The binder covers a largely helical surface of a periplasmic protein from Enterobacterales, where aliphatic side chains, methionines and tyrosines are interspersed with polar and charged groups.

Target sequence: MKFPTIVLGLSSFIFSGMTLAAETTMQPEAITSALNLNKEQKSELIKLHASAEQCMNNIDAGKYQPKLFLEMIKKGQVDDAVFTQQITIQNELHTQAAHCRITYYTSISNMLTKAQKQKLLEMYQKGQ

Starting sequence of the 65-residue minibinder: QEYFSFLDADFYGMQAKKIAKKYGVPVPPISYISPEEREELFDLDFDPDADKETVEAVLKAISSQ

Computed backbone of the complex, before any changes:
């Protein structure tokens, strides 16, 4: 189980360097260049991105209150009922997000040629 | 580490772009994302109390590696 460590660790972040992100030209997506996607596949990838984004946006996170974990830490007390409620909600959100992700990866696989799938698998097996 | 790097960079890059657009902050390039950084994106996406300053700081930290 994970607590919202980002909220804990970033209270004193200095913003002076945050403008270093140059306005980037459109960079090739990693999949596009690595697999040498054709025009039709690039067009389909754009649709798959939109579908994945919609999948994630459809997840109802309205009951999730990760700040409550931080409050327990600050008080030095675990509220077992609140913890159980919130960790259950977090696990349900993780499951839904993982489903969005595997659906997206499966859709990518379905648009690839056999040779492209073999290339992707080889890159996976050489993985670090 | 790199075995899903292209699929992961694409998916989590899309998620980071979505979050960045929502809060009006720069869209970071992501070429690698650790399991802990994936959890940070999860929290930014689903935490109702996330604010622009926190989002920008976290996205910058993720992209700095």
């Amino acid at each position: 189980m994970k607590f919202p460590t980002i909220v804990l660790g970033l209270s004193s972040f200095i913003f002076s360097g945050m403008t270093l992100a140059a306005e980037t030209t459109m960079q090739p997506e990693a999949i596009t260049s690595a697999l040498n996607l054709n025009k039709e596949q690039k067009s389909e990838l754009i649709k798959l991105h939109a579908s994945a984004e919609q999948c994630m946006n459809n997840i109802d996170a309205g009951k999730y209150q990760p700040k409550l974990f931080l409050e327990m830490i600050k008080k030095g007390q675990v509220d077992d009922a609140v913890f159980t409620q919130q960790i259950t909600i977090q696990n349900e959100l993780h499951t839904q997000a993982a489903h969005c992700r595997i659906t997206y990866y499966t859709s990518i696989s379905n648009m690839l040629t056999k040779a492209q799938k073999q290339k992707l698998l080889e890159m996976y097996q050489k993985g670090q | 580490q790199e075995y899903f790097s292209f699929l992961d960079a694409d998916f989590y890059g899309m998620q980071a772009k979505k979050i960045a657009k929502k809060y009006g902050v720069p869209v970071p390039p992501i070429s690698y994302i650790s399991p802990e950084e994936r959890e940070e994106l999860f929290d930014l996406d689903f935490d109702p109390d996330a604010d622009k300053e926190t989002v920008e700081a976290v996205l910058k930290a993720i992209s700095s590696q």

All structures and effects described here are computed predictions, not measurements. At the start, the binder's first helix places L7 against target I31 and Y105, F11 against target M56, R101 and Y104, and M14 against target A52 and E53. Its second helix sets F42 and F46 on a patch around target Y64 and L93, while its N-terminal loop lies beside target Y124. Each round makes one substitution in the parent sequence, meaning the best design so far.

Round 1 makes E53L in the binder's third helix, where the glutamate has no persistent contact with the target. The E53L variant is predicted to bind far less tightly than the parent sequence and is set aside. It cannot be placed reliably on the target, so contacts do not explain the loss. The glutamate may matter indirectly, through the binder's fold or overall charge.

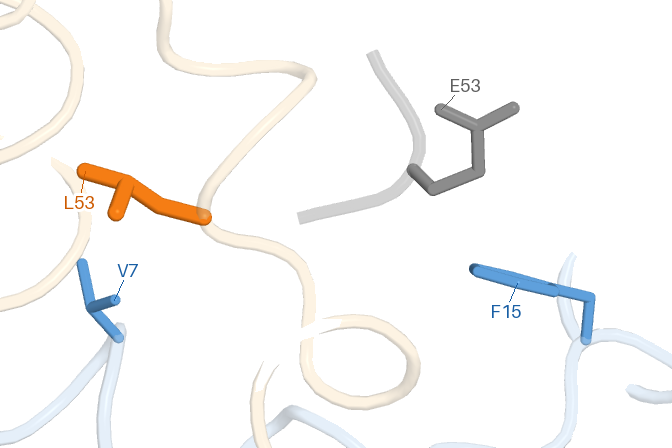
E53L is overlaid on the parent pose near target V7 and F15, with the old side chain gray, the new one orange and target residues blue. In every panel, a dashed line is a polar contact in that particular model; a bond that most other predictions lack is treated as absent in the text.

Round 2 tests D47L in the loop after the second helix, where the aspartate rests against target P66. The predicted effect on binding is unfavorable, and D47 stays. The leucine keeps P66 and reaches target I6, but the binder shifts and loses packing against target H49, N57 and Y64. The added nonpolar contact probably does not repay this disturbance.

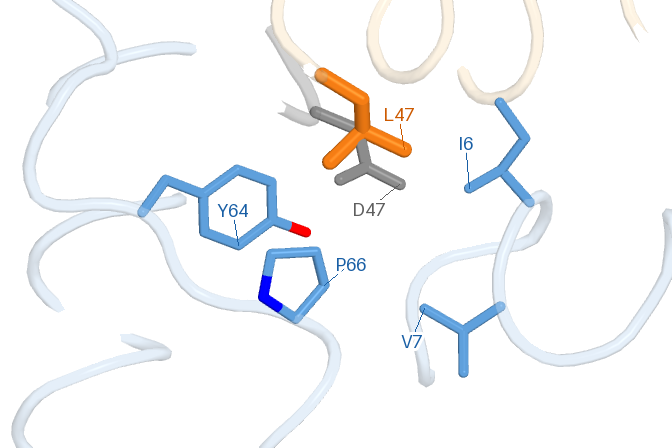
D47L is shown with target I6, V7, Y64 and P66.

Round 3 introduces K18R in the first helix, where the lysine lies against target E53 and N57 and hydrogen bonds to the latter. K18R appears strongly beneficial to predicted binding and enters the parent sequence. The arginine keeps the E53 contact and the hydrogen bond and now packs against target M56. The pose adjusts, with some packing lost elsewhere and binder F11 meeting target Y105. The longer reach and flat guanidinium group plausibly let one side chain serve both polar and nonpolar neighbors.

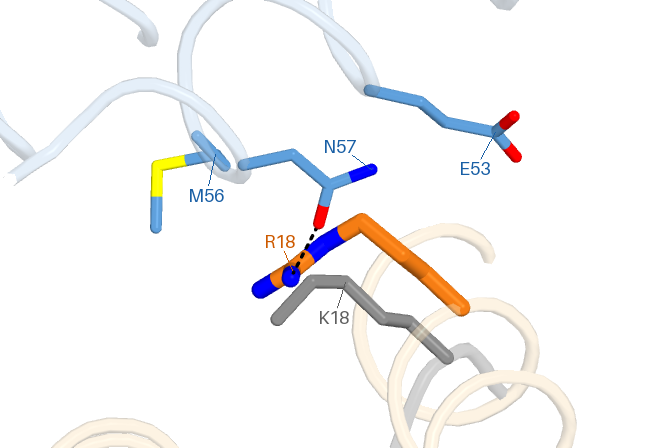
K18R is shown with target E53, M56 and N57.

Round 4 makes F11N, replacing a first-helix ring that sits against target R101, Y104 and Y105. The variant is expected to bind much more weakly than the parent sequence, so F11 is kept. No dependable binding pose emerges. A small polar amide presumably cannot fill the space between two tyrosines and an arginine as the ring does.

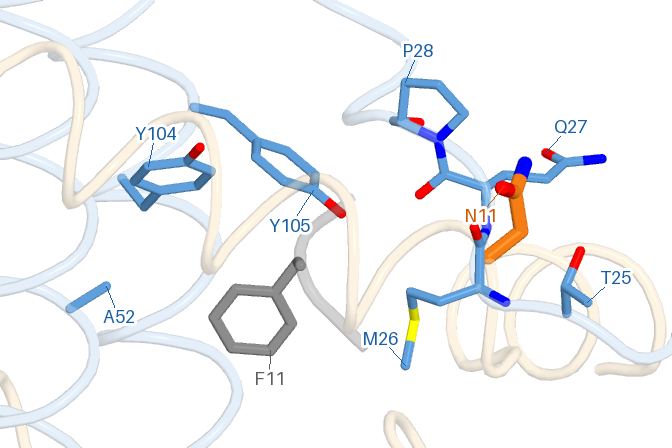
F11N is overlaid on the parent pose near target M26, P28, A52, Y104 and Y105.

Round 5 examines F6I, early in the first helix, where the phenylalanine touches target A30, A34 and M123. The computed effect on binding is favorable, and F6I is carried forward with K18R. The isoleucine retains A30 and M123, exchanges A34 for target I31, and forms a main-chain hydrogen bond with the backbone of target Q128. Binder E40 also meets target F13. A more compact hydrophobic side chain may let the helix settle better against this patch.

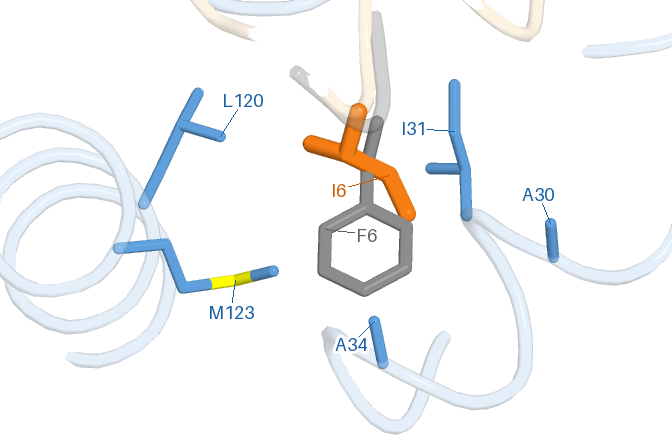
F6I is shown with target A30, I31, A34, L120 and M123.

Round 6 places P28M in a binder loop, where the proline only grazes target M26. P28M appears severely detrimental to predicted binding and is dropped. The variant has no trustworthy placement on the target, and so marginal a contact hardly accounts for that. Proline restricts the backbone, so its role may be to hold the loop in shape.

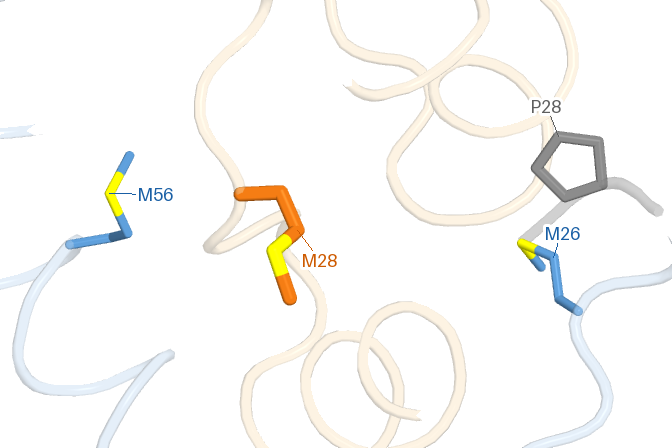
P28M is overlaid on the parent pose near target M26 and M56.

Round 7 returns to the binder aspartate beside target P66 with D47I. This variant is predicted to bind less tightly than the parent sequence, which is unchanged. The isoleucine contacts target V7 instead of P66. The second helix rearranges, with binder E39 losing its hydrogen bond to target H94 and binder F42 leaving target Q90 and L93 for A97. Both hydrophobic replacements at position 47 seem to draw the loop toward the target's N-terminal segment at a cost elsewhere.

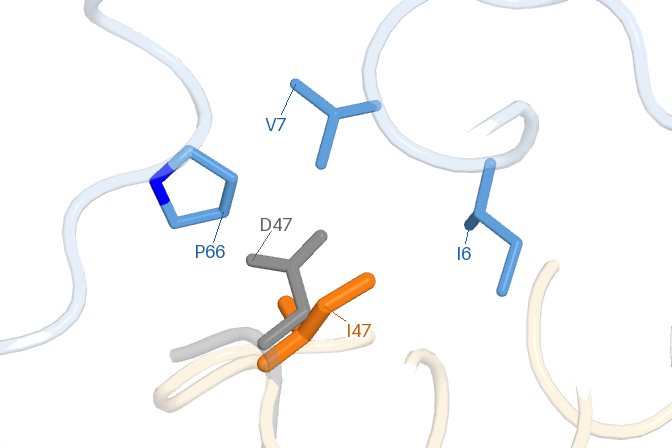
D47I is shown with target I6, V7 and P66.

Round 8 tests F4I in the binder's N-terminal loop, where the ring leans on target L120 and Y124. The prediction for binding is unfavorable, and F4 remains. The isoleucine makes no lasting contact with the target, and the pose moves. The same exchange that helped at position 6 probably leaves this side chain too short to reach its partners.

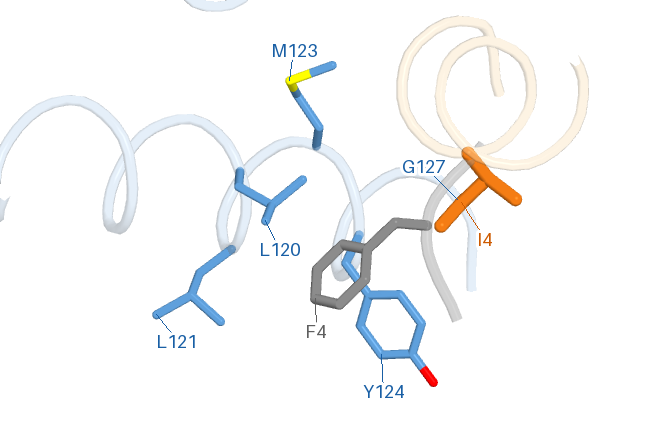
F4I is shown with target L120, L121, M123, Y124 and G127.

Round 9 makes R18H, replacing the arginine that contacts target E53 and M56 and hydrogen bonds to target N57. R18H appears highly detrimental to modelled binding and is not retained. Histidine preserves the E53 contact and the hydrogen bond but misses M56, which binder F46 touches in the shifted pose. The hydrogen bond alone seems insufficient, and the shorter, mostly uncharged ring probably complements this site poorly.

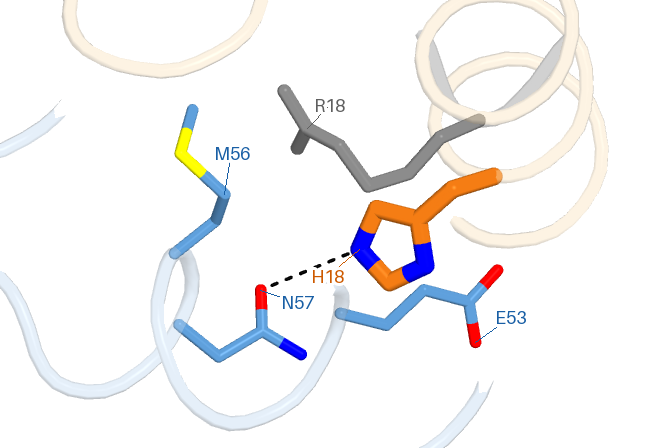
R18H is shown with target E53, M56 and N57.

Round 10 introduces D43G in the second helix, where the aspartate rests on target T5 and hydrogen bonds to both its side chain and its backbone. The variant is expected to bind more weakly than the parent sequence, so D43 stays. Glycine has no stable target contact, and binder F42 slides from target Q90 and L93 to M56 and A97. The loss likely reflects the missing polar anchor, perhaps compounded by glycine's low helix propensity.

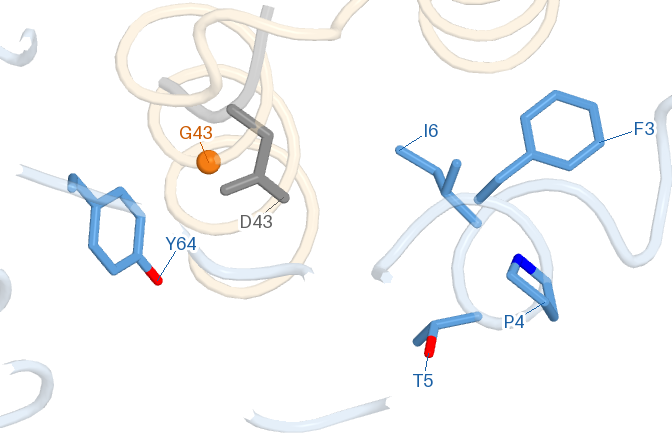
D43G is shown with target F3, P4, T5, I6 and Y64.

Round 11 examines D10F in the first helix, where the aspartate touches target I31 and hydrogen bonds to target H49 and Y104. The computed effect on binding is strongly unfavorable, and D10 is kept. The phenylalanine packs against target P28, I31 and Y104 but makes neither hydrogen bond. Nonpolar bulk apparently cannot stand in for these directional interactions.

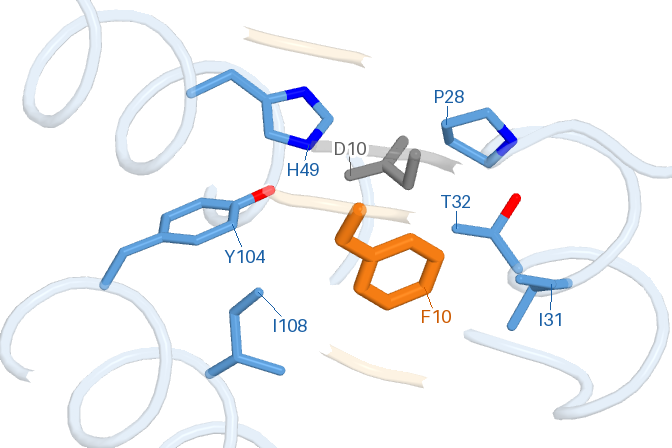
D10F is shown with target P28, I31, H49 and Y104.

Round 12 places T54M in the third helix, where the threonine just brushes target I6. T54M appears detrimental to predicted binding and is set aside. The methionine finds no consistent partner, and binder E40 loses target F13 while the overall pose holds. These small changes give no clear explanation for the result.

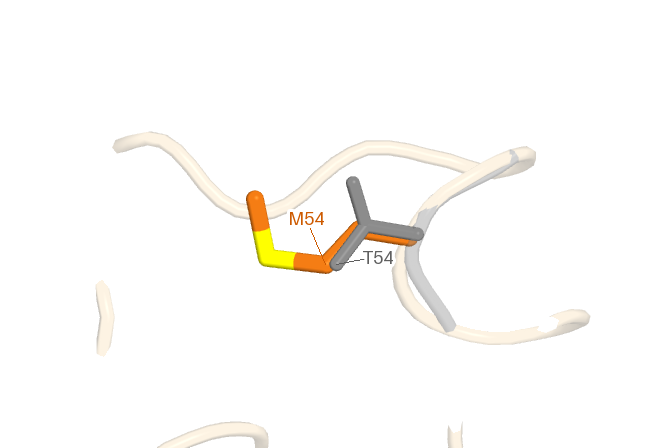
T54M is shown with the parent binder overlaid on the variant's pose and no target residue close enough to draw.

Round 13 makes I6T in the binder, whose isoleucine contacts target A30, I31 and M123 and shares a backbone hydrogen bond with target Q128. The I6T variant is predicted to bind less tightly than the parent sequence, so the isoleucine remains. Threonine keeps I31 and M123 but loses A30 and the backbone bond. Both residues are beta-branched, which suggests that the site favors isoleucine's size and nonpolar surface more than branching itself.

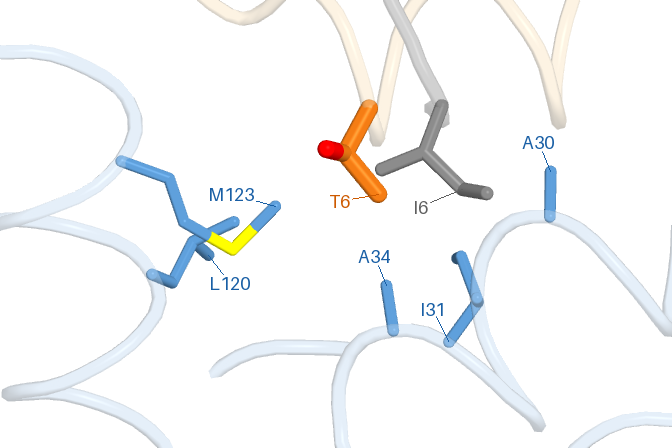
Binder I6T is shown with target A30, I31, A34, L120 and M123.

Round 14 tests L7Y in the first helix, where the leucine nestles among target I31, Y105 and L120. The prediction for binding is very unfavorable, and L7 stays. The tyrosine keeps these partners and adds target I108, yet the binder shifts and its M14 loses target Y104. A larger ring bearing a hydroxyl may fit this hydrophobic pocket only by displacing the helix.

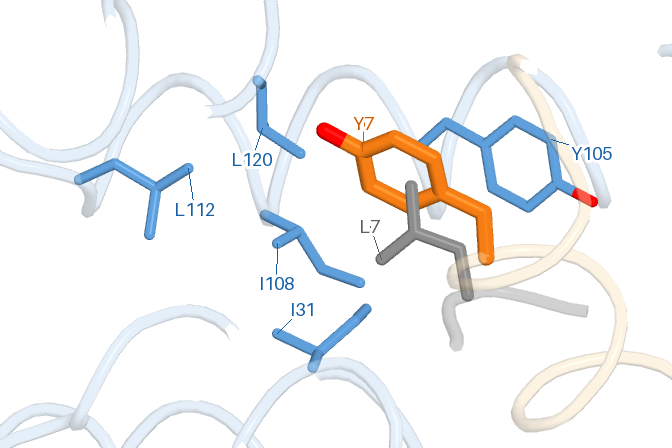
L7Y is shown with target I31, Y105, I108, L112 and L120.

Round 15 applies R18K to the arginine that engages target E53, M56 and N57, restoring the starting lysine with F6I now present. R18K appears strongly detrimental to modelled binding, and R18 is retained. The lysine contacts E53 and hydrogen bonds to N57 but, like histidine, leaves M56 to binder F46. Together with rounds 3 and 9, this suggests that positive charge is not enough and that arginine's reach and shape matter.

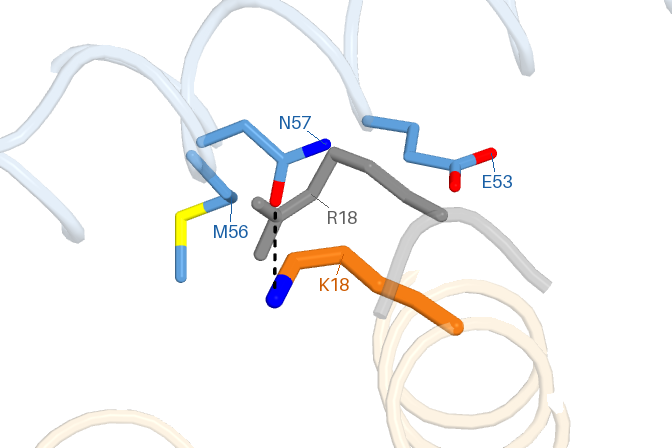
R18K is shown with target E53, M56 and N57.

Round 16 introduces I30Y in the loop between the first two helices, where the isoleucine lies against target M26. The variant is expected to bind about as well as the parent sequence and is not adopted. The tyrosine only skims M26, so close packing here seems to contribute little. Binder E40 also loses target F13, which cautions against blaming that same loss for earlier declines.

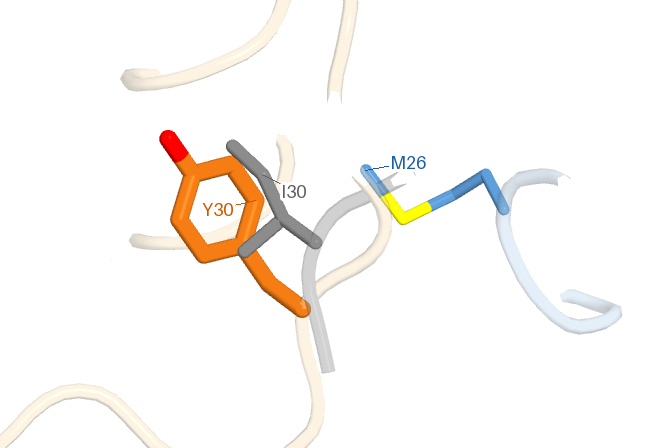
I30Y is shown with target M26.

Round 17 examines D10M, again replacing the aspartate that touches target I31 and hydrogen bonds to target H49 and Y104. The computed effect on binding is unfavorable, and D10 remains. Methionine spreads over target P28, A30, I31 and L45 without either hydrogen bond, while binder F11 and M14 lose target Y105 and Y104, respectively. Its flexibility may explain why it costs less than phenylalanine, but both results point to a need for polar pairing here.

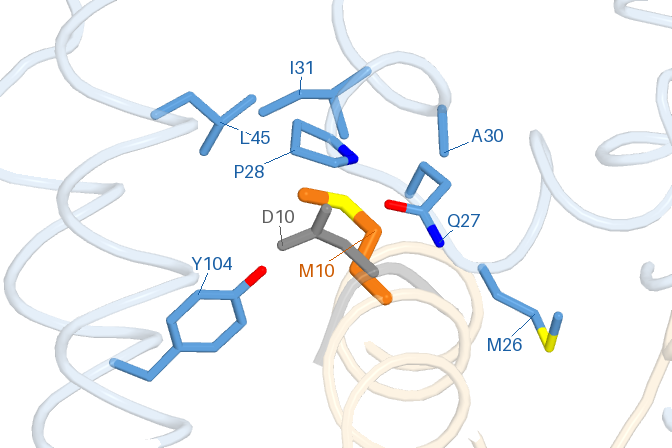
D10M is shown with target P28, A30, I31, L45 and Y104.

The best design of the series carries K18R and F6I. It ranks far above the starting sequence in predicted binding, and its interface is modelled with confidence.

Final sequence: QEYFSILDADFYGMQAKRIAKKYGVPVPPISYISPEEREELFDLDFDPDADKETVEAVLKAISSQ

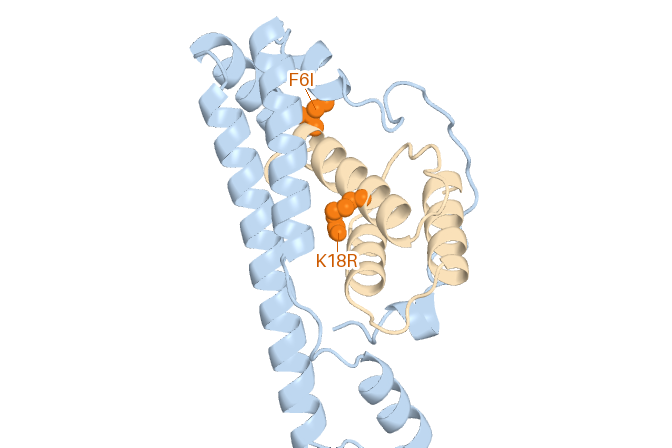
The whole final complex is shown with the target pale blue, the binder pale orange and the substituted binder side chains I6 and R18 as orange spheres.

For this target, the predictions favor a first helix with hydrophobic side chains of closely matched size. On the binder, that means isoleucine at position 6 against target A30, I31 and M123, leucine at 7 among target I31, Y105 and L120, and phenylalanine at 11 against target R101, Y104 and Y105. Phenylalanine at 4 extends this surface to target Y124. The favored polar anchors are aspartate at 10 for target H49 and Y104, and arginine at 18 spanning target E53, M56 and N57. On the second helix, aspartate at 43 holds target T5, while binder F42 and F46 cover the patch around target L93, although neither ring is tested by substitution.

The predictions disfavor trading the hydrogen bonds of binder D10 for extra packing, placing tyrosine at 7, putting small polar residues at 6 or 11, and shortening the side chain at 4, 18 or 43. They also favor keeping binder P28, D47, E53 and T54 over the hydrophobic replacements tried, even though these residues touch the target little or not at all. Position 30 accepts either isoleucine or tyrosine with little predicted change in binding.